Student: The target is the Tat pathway signal protein from Paracoccus: MSPALAQDNAGQGILLELNAAQPTDGGGCRLTVVVTNGLERGLARAAWQVAIFDAAGVVQSLPVLDFGQLIGGKTKVAMFELSDRPCDRIGRIIVNDVAECRAEDGADLRETCLTGLSARALADIEFGI

The starting nanobody, numbered sequentially along its chain, is: EVQLVESGGGLVQPGRSLTLSCAASGFSFDLDTMGWYRQAPGKQRELVAAIYLTRTLYIDSVRGRFTISRDNAKNSIYLQMNSLRPEDTALYYCARDHYNLATLPIKLYWGQGTQVTVSS

Here is the predicted structure of the unmutated complex.
Amino acid sequence: MSPALAQDNAGQGILLELNAAQPTDGGGCRLTVVVTNGLERGLARAAWQVAIFDAAGVVQSLPVLDFGQLIGGKTKVAMFELSDRPCDRIGRIIVNDVAECRAEDGADLRETCLTGLSARALADIEFGI
Amino acid sequence: EVQLVESGGGLVQPGRSLTLSCAASGFSFDLDTMGWYRQAPGKQRELVAAIYLTRTLYIDSVRGRFTISRDNAKNSIYLQMNSLRPEDTALYYCARDHYNLATLPIKLYWGQGTQVTVSS
Repeated sequence: MSPALAQDNAGQGILLELNAAQPTDGGGCRLTVVVTNGLERGLARAAWQVAIFDAAGVVQSLPVLDFGQLIGGKTKVAMFELSDRPCDRIGRIIVNDVAECRAEDGADLRETCLTGLSARALADIEFGI
Repeated sequence: EVQLVESGGGLVQPGRSLTLSCAASGFSFDLDTMGWYRQAPGKQRELVAAIYLTRTLYIDSVRGRFTISRDNAKNSIYLQMNSLRPEDTALYYCARDHYNLATLPIKLYWGQGTQVTVSS
């Protein structure tokens, strides 16, 4: 058995990182989200509802972002394009709720994926819980 | 593809009630966030209420007076508006926040809107 630091991966939850937000040629905003499945279990499907706020702090939309399969220990890069608003119209984004978090064997892990969820931003747009 | 058709708007006196309906067609939306938005004259369109699975969200000015609901078998959402006030006067839109795979564009899909006018 590895030292305690190595075992932290077995007990850690999910990390969502807003890695970049870049304007698109069509006037939208491409979000690069890095997701890390720190659970010991593979996920057949993982999806979260986010809330997107404008610069005045008003909720604009509540889309569900689907990351698909996240095997145990996997870090995946996903890109989502917001086609109806440019990056500079986005004030902040929060992870509002878990939509789906299903283990490979079919078990429903939504509570685990919500309570073990952390979020951080490397992009200029605030991203949190 | 996905079409959203609102109905139920009208002219009513303050204190009365209306029920708005929005029928969606073409695709199951049980994982979508569905919502009602409104746009009063001279103002930006604002979210009024949203529903996702069993969870609902309301802006403060309508909490306790408006109720959003969903009937997945009919692919429909509703907005029950009680105790209507003149400031509720607006064009009300049904909107779909489409469930997104990582490779598809994210955008709101809108109905055409239904007018609600609250006046003596």

Tutor: All structures and outcomes here are computed, not measured, so real binding may differ.

Student: What happens when binder tyrosine 52 goes to leucine?

Tutor: Tyr52, in CDR2, rests against target Gln49, Val64 and Ala99. The modelled interface improves, and this variant becomes the current lead. Leucine touches the same residues, so a smaller aliphatic side chain may simply fit this partly nonpolar patch better.

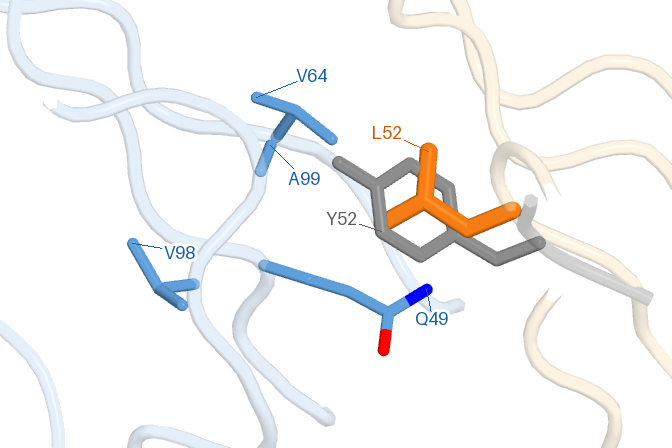
Tyrosine 52 to leucine, with the old side chain gray, the new one orange, and target Gln49, Val64 and Ala99 blue. Only one of the repeated predictions is pictured each time, with dashes for its possible hydrogen bonds; the text counts only contacts that most of the models share.

Student: What about threonine 33 to alanine with asparagine 100 to threonine?

Tutor: Thr33, in CDR1, lies against target Leu62 and hydrogen-bonds to its backbone and to Gln49. Asn100, in CDR3, touches target Phe80. The pair is a far poorer predicted binder, with no reliable placement on the target. Losing the Thr33 hydroxyl may matter, but either substitution could be responsible.

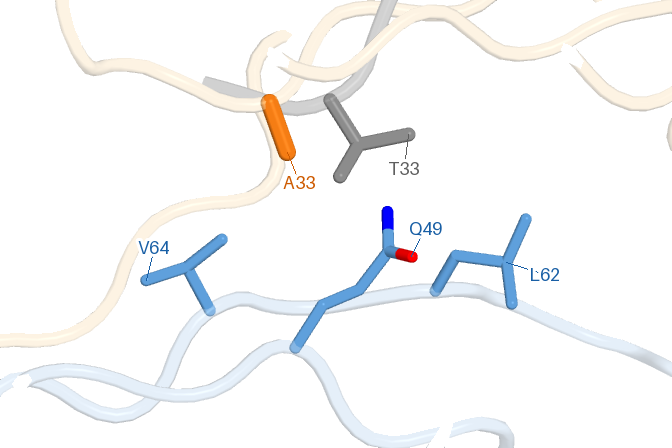
Threonine 33 to alanine beside target Gln49, Leu62 and Val64.

Student: And phenylalanine 29 to tyrosine with methionine 34 to glutamate?

Tutor: Neither original CDR1 residue touches the target consistently. The variant outperforms in silico, and both substitutions join the current lead. Tyr29 hydrogen-bonds to target Arg45 and Asp66, as its added hydroxyl allows, while Glu34 makes no lasting contact. Since they change together, neither can take the credit.

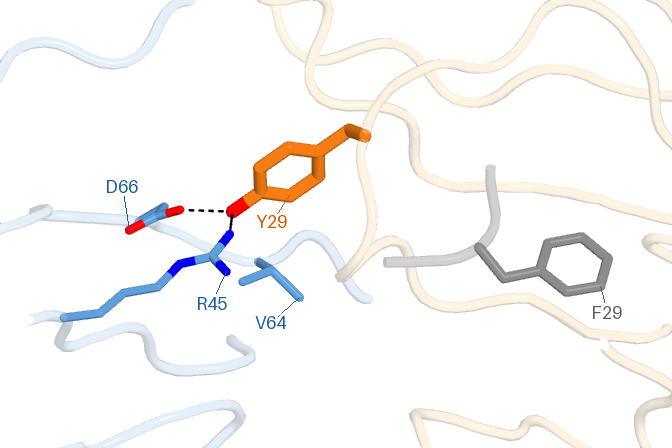
Phenylalanine 29 to tyrosine near target Arg45 and Asp66, with the old binder overlaid on the new pose.

Student: How does isoleucine 106 to leucine fare?

Tutor: Ile106, in CDR3, nestles against target Pro63, Phe80 and Leu82, and pairs its backbone with Glu81 and Ser83. The modelled interface is essentially unchanged, so isoleucine stays. Leucine preserves these contacts, suggesting that this hydrophobic patch accepts either shape.

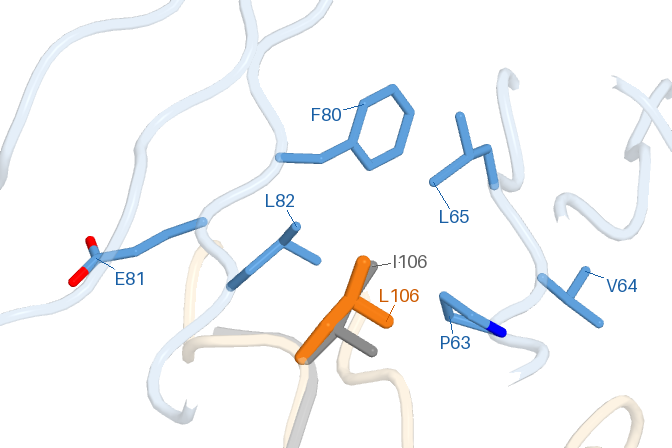
Isoleucine 106 to leucine beside target Pro63, Phe80 and Leu82.

Student: What does threonine 33 to tyrosine do?

Tutor: It replaces the side chain bonded to target Gln49 and Leu62, and is predicted to destabilize the complex greatly. Tyrosine still touches Leu62 but makes neither hydrogen bond, and binder Asp97 loses packing against target Ser61 and Leu62. The ring probably crowds a site suited to a small polar residue.

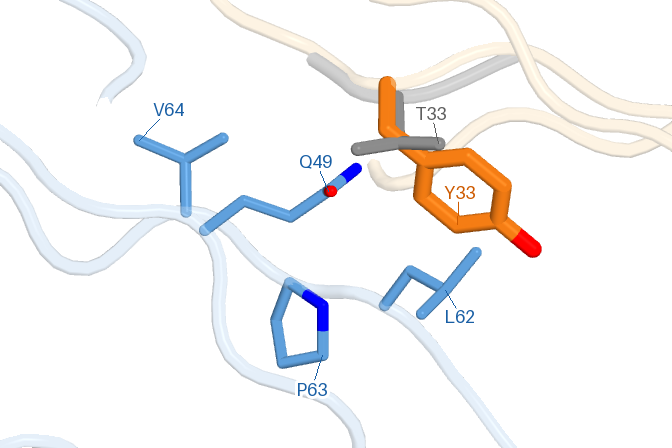
Threonine 33 to tyrosine near target Gln49 and Leu62.

Student: And threonine 33 to tryptophan?

Tutor: The same bonds to target Gln49 and Leu62 are at stake. This variant underperforms the current lead in silico. Tryptophan covers target Ser61, Leu62 and Pro63 and bonds to the Leu62 backbone, but not to Gln49. Binder Asp97 trades its own Leu62 bond for a salt bridge with target Arg85, so bulk again seems to displace a neighbour.

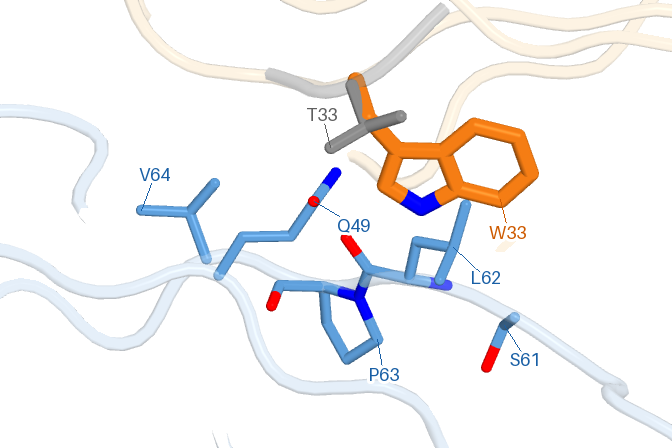
Threonine 33 to tryptophan near target Gln49, Ser61, Leu62 and Pro63.

Student: What comes of leucine 108 to lysine?

Tutor: Leu108, in CDR3, only grazes target Gln60, Ser61 and Asp84. Predicted binding stays about level, and leucine remains. Lysine leans on Ser61 and bonds to Asp84 through its backbone. No salt bridge forms, which may be why the charge adds little.

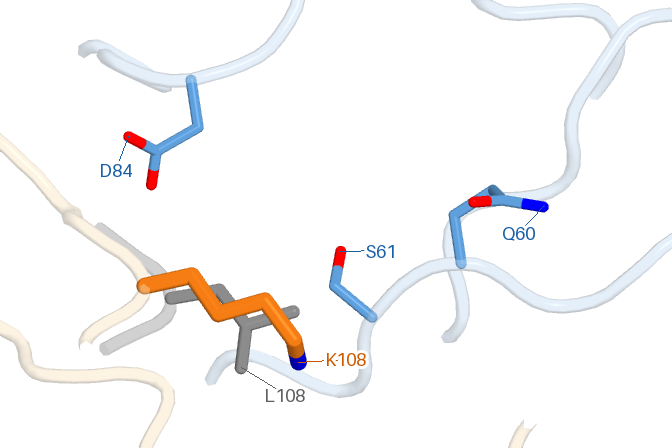
Leucine 108 to lysine beside target Gln60, Ser61 and Asp84.

Student: How about the binder's aspartate 97 to phenylalanine?

Tutor: This CDR3 aspartate lies along target Ser61, Leu62 and Pro63 and hydrogen-bonds to the Leu62 backbone. With phenylalanine, the modelled interface deteriorates. The ring touches the same residues but loses the bond, and packing alone apparently cannot compensate.

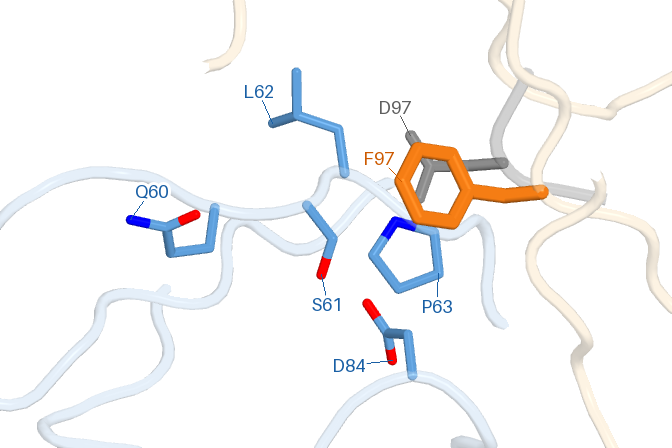
Binder aspartate 97 to phenylalanine against target Ser61, Leu62 and Pro63.

Student: What follows from leucine 31 to glutamate?

Tutor: Leu31, in CDR1, rests on target Arg45. The variant is a poorer predicted binder. Glutamate forms a salt bridge with Arg45, but binder Asp30 loses its own, and the new charge sits near target Glu100. It probably just exchanges bridges while adding repulsion.

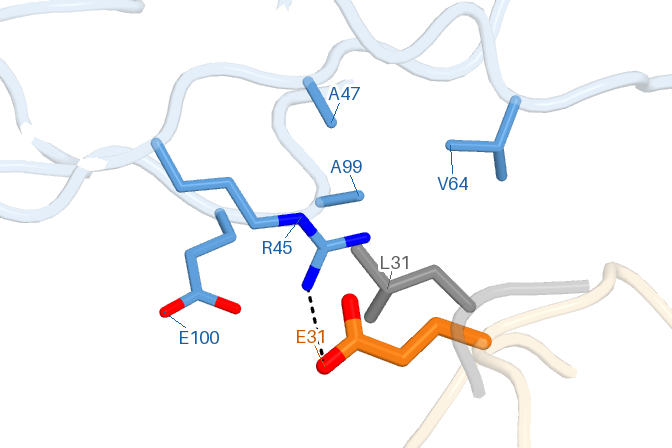
Leucine 31 to glutamate near target Arg45 and Glu100.

Student: And binder aspartate 97 to proline?

Tutor: The aspartate, again, holds the target's Ser61 to Pro63 stretch. This substitution is predicted to destabilize the complex severely. No dependable bound arrangement emerges, so new contacts cannot be read. Proline lacks a polar side chain and may also distort the base of CDR3.

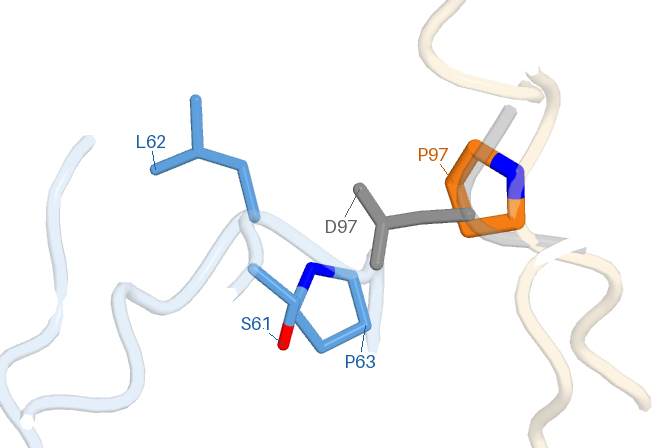
Binder aspartate 97 to proline beside target Ser61, Leu62 and Pro63.

Student: What about leucine 31 to tryptophan with binder aspartate 97 to isoleucine?

Tutor: The leucine contacts target Arg45, and the aspartate the loop around target Leu62. The pair underperforms by a wide margin in silico, and its position on the target is uncertain. Removing the aspartate's hydrogen bond is a plausible cause, though tryptophan's bulk could contribute.

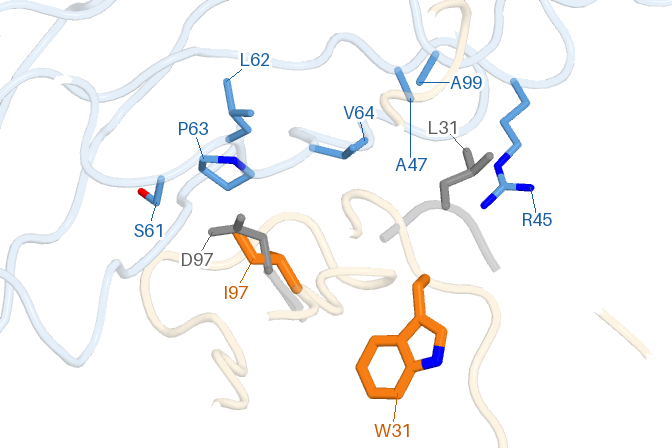
Leucine 31 to tryptophan and aspartate 97 to isoleucine, overlaid on the earlier pose near target Arg45 and Leu62.

Student: How does leucine 53 to aspartate turn out?

Tutor: Leu53, in CDR2, just brushes target Ala99 and Arg110. The variant performs about equally in silico, so the current lead stands. Aspartate finds no consistent partner, even with Arg110 nearby, suggesting that this position contributes little.

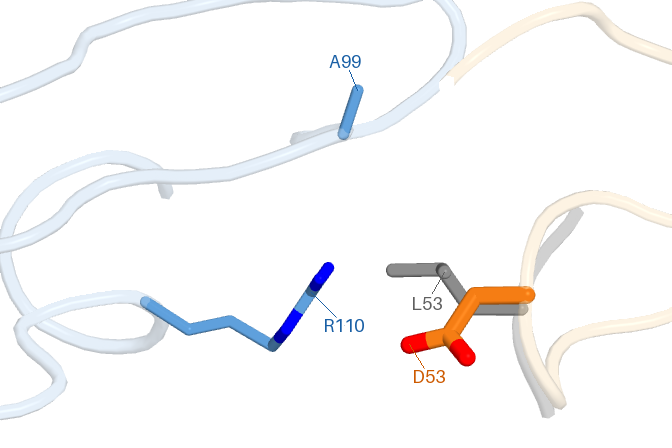
Leucine 53 to aspartate near target Ala99 and Arg110.

Student: And tyrosine 29 to glutamine?

Tutor: Tyr29 hydrogen-bonds to target Arg45 and Asp66. Predicted binding hardly changes, and tyrosine is retained. Glutamine makes no persistent contact, so those bonds appear dispensable. The contacts therefore leave the earlier gain from Tyr29 and Glu34 unexplained.

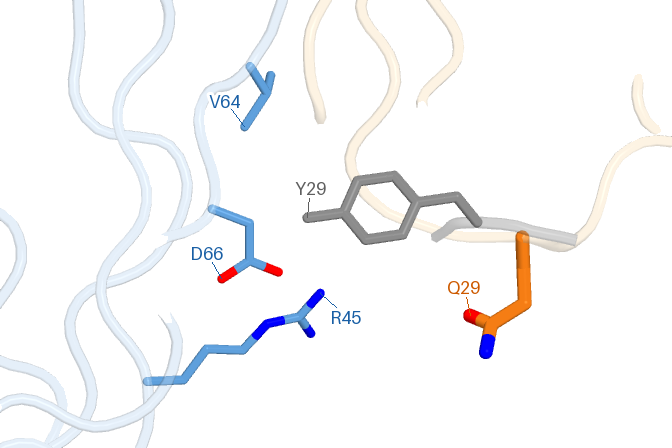
Tyrosine 29 to glutamine near target Arg45 and Asp66.

Student: What happens with leucine 52 to glutamine plus binder aspartate 97 to methionine?

Tutor: Leu52 touches target Gln49, Val64 and Ala99, while the aspartate bonds to target Leu62. The modelled interface deteriorates sharply. Glutamine keeps only Ala99, and methionine touches target Ser61 and Leu62 without the hydrogen bond or the Pro63 contact. Both losses may count, but this trial cannot separate them.

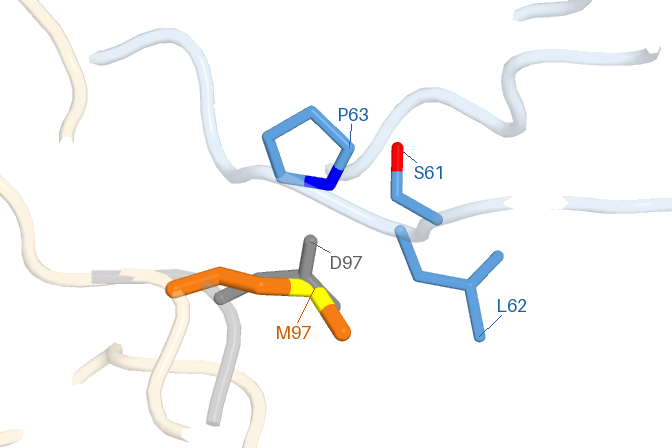
Binder aspartate 97 to methionine beside target Ser61, Leu62 and Pro63.

Student: What about proline 105 to valine?

Tutor: Pro105, in CDR3, sits against target Glu81 and Ser83. Valine is predicted to stabilize the complex greatly and enters the current lead. It touches only Glu81, but neighbouring binder Leu104 gains a backbone-to-backbone hydrogen bond with that residue. Removing proline's constraint probably lets CDR3 pair more fully with the target strand.

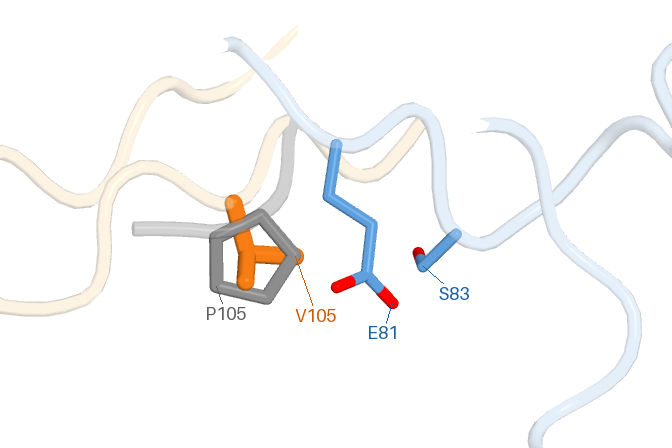
Proline 105 to valine beside target Glu81 and Ser83.

Student: And valine 105 to arginine with lysine 107 to histidine?

Tutor: Val105 touches target Glu81, and Lys107 forms a salt bridge with target Asp84. The pair is a comparable predicted binder and is not carried forward. Arginine gains a salt bridge with Glu81, while histidine touches Asp84 without one and hydrogen-bonds to target Ser83. The gains and losses may cancel.

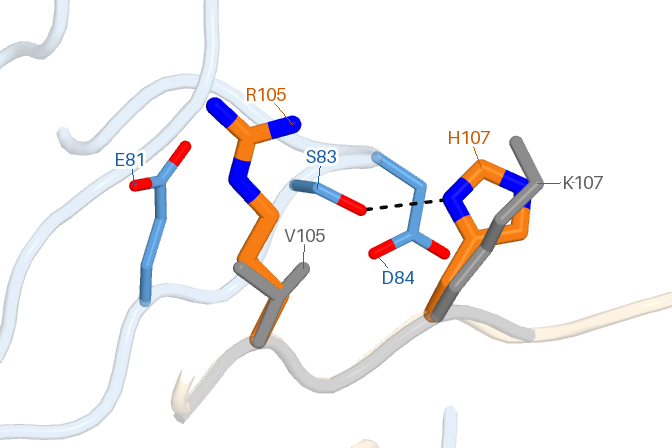
Valine 105 to arginine and lysine 107 to histidine near target Glu81, Ser83 and Asp84.

Student: Which design is best overall?

Tutor: The one carrying Tyr29, Glu34, Leu52 and Val105, a far better predicted binder than the start, with a confidently modelled interface: EVQLVESGGGLVQPGRSLTLSCAASGFSYDLDTEGWYRQAPGKQRELVAAILLTRTLYIDSVRGRFTISRDNAKNSIYLQMNSLRPEDTALYYCARDHYNLATLVIKLYWGQGTQVTVSS

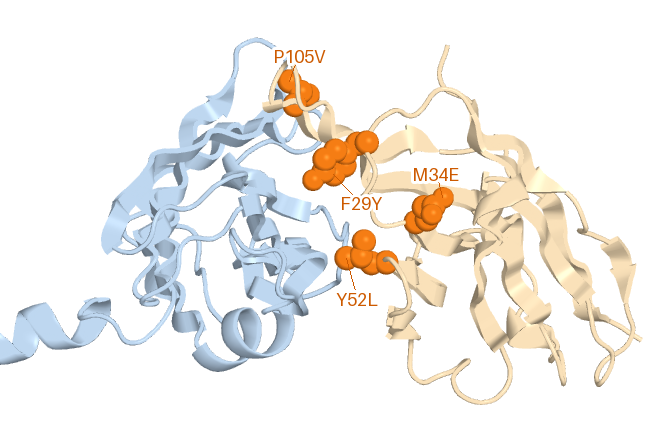
The whole final complex, with the target pale blue, the binder pale orange and side chains that differ from the start as orange spheres.

Student: So what does this target want from a binder?

Tutor: The predictions favor small polar side chains facing the target's Leu62 loop, where binder Thr33 and Asp97 both bond to the backbone. They also favor CDR3 pairing backbone to backbone with target Glu81 and Ser83, with valine rather than proline at binder position 105, and isoleucine or leucine at 106 against target Pro63, Phe80 and Leu82. At binder position 52, they prefer leucine to tyrosine for the patch around target Val64. Binder positions 29, 53 and 108 look more tolerant.

They argue against aromatic bulk at binder position 33, nonpolar replacements for binder Asp97, and a negative charge at binder position 31, where reaching target Arg45 also means approaching Glu100.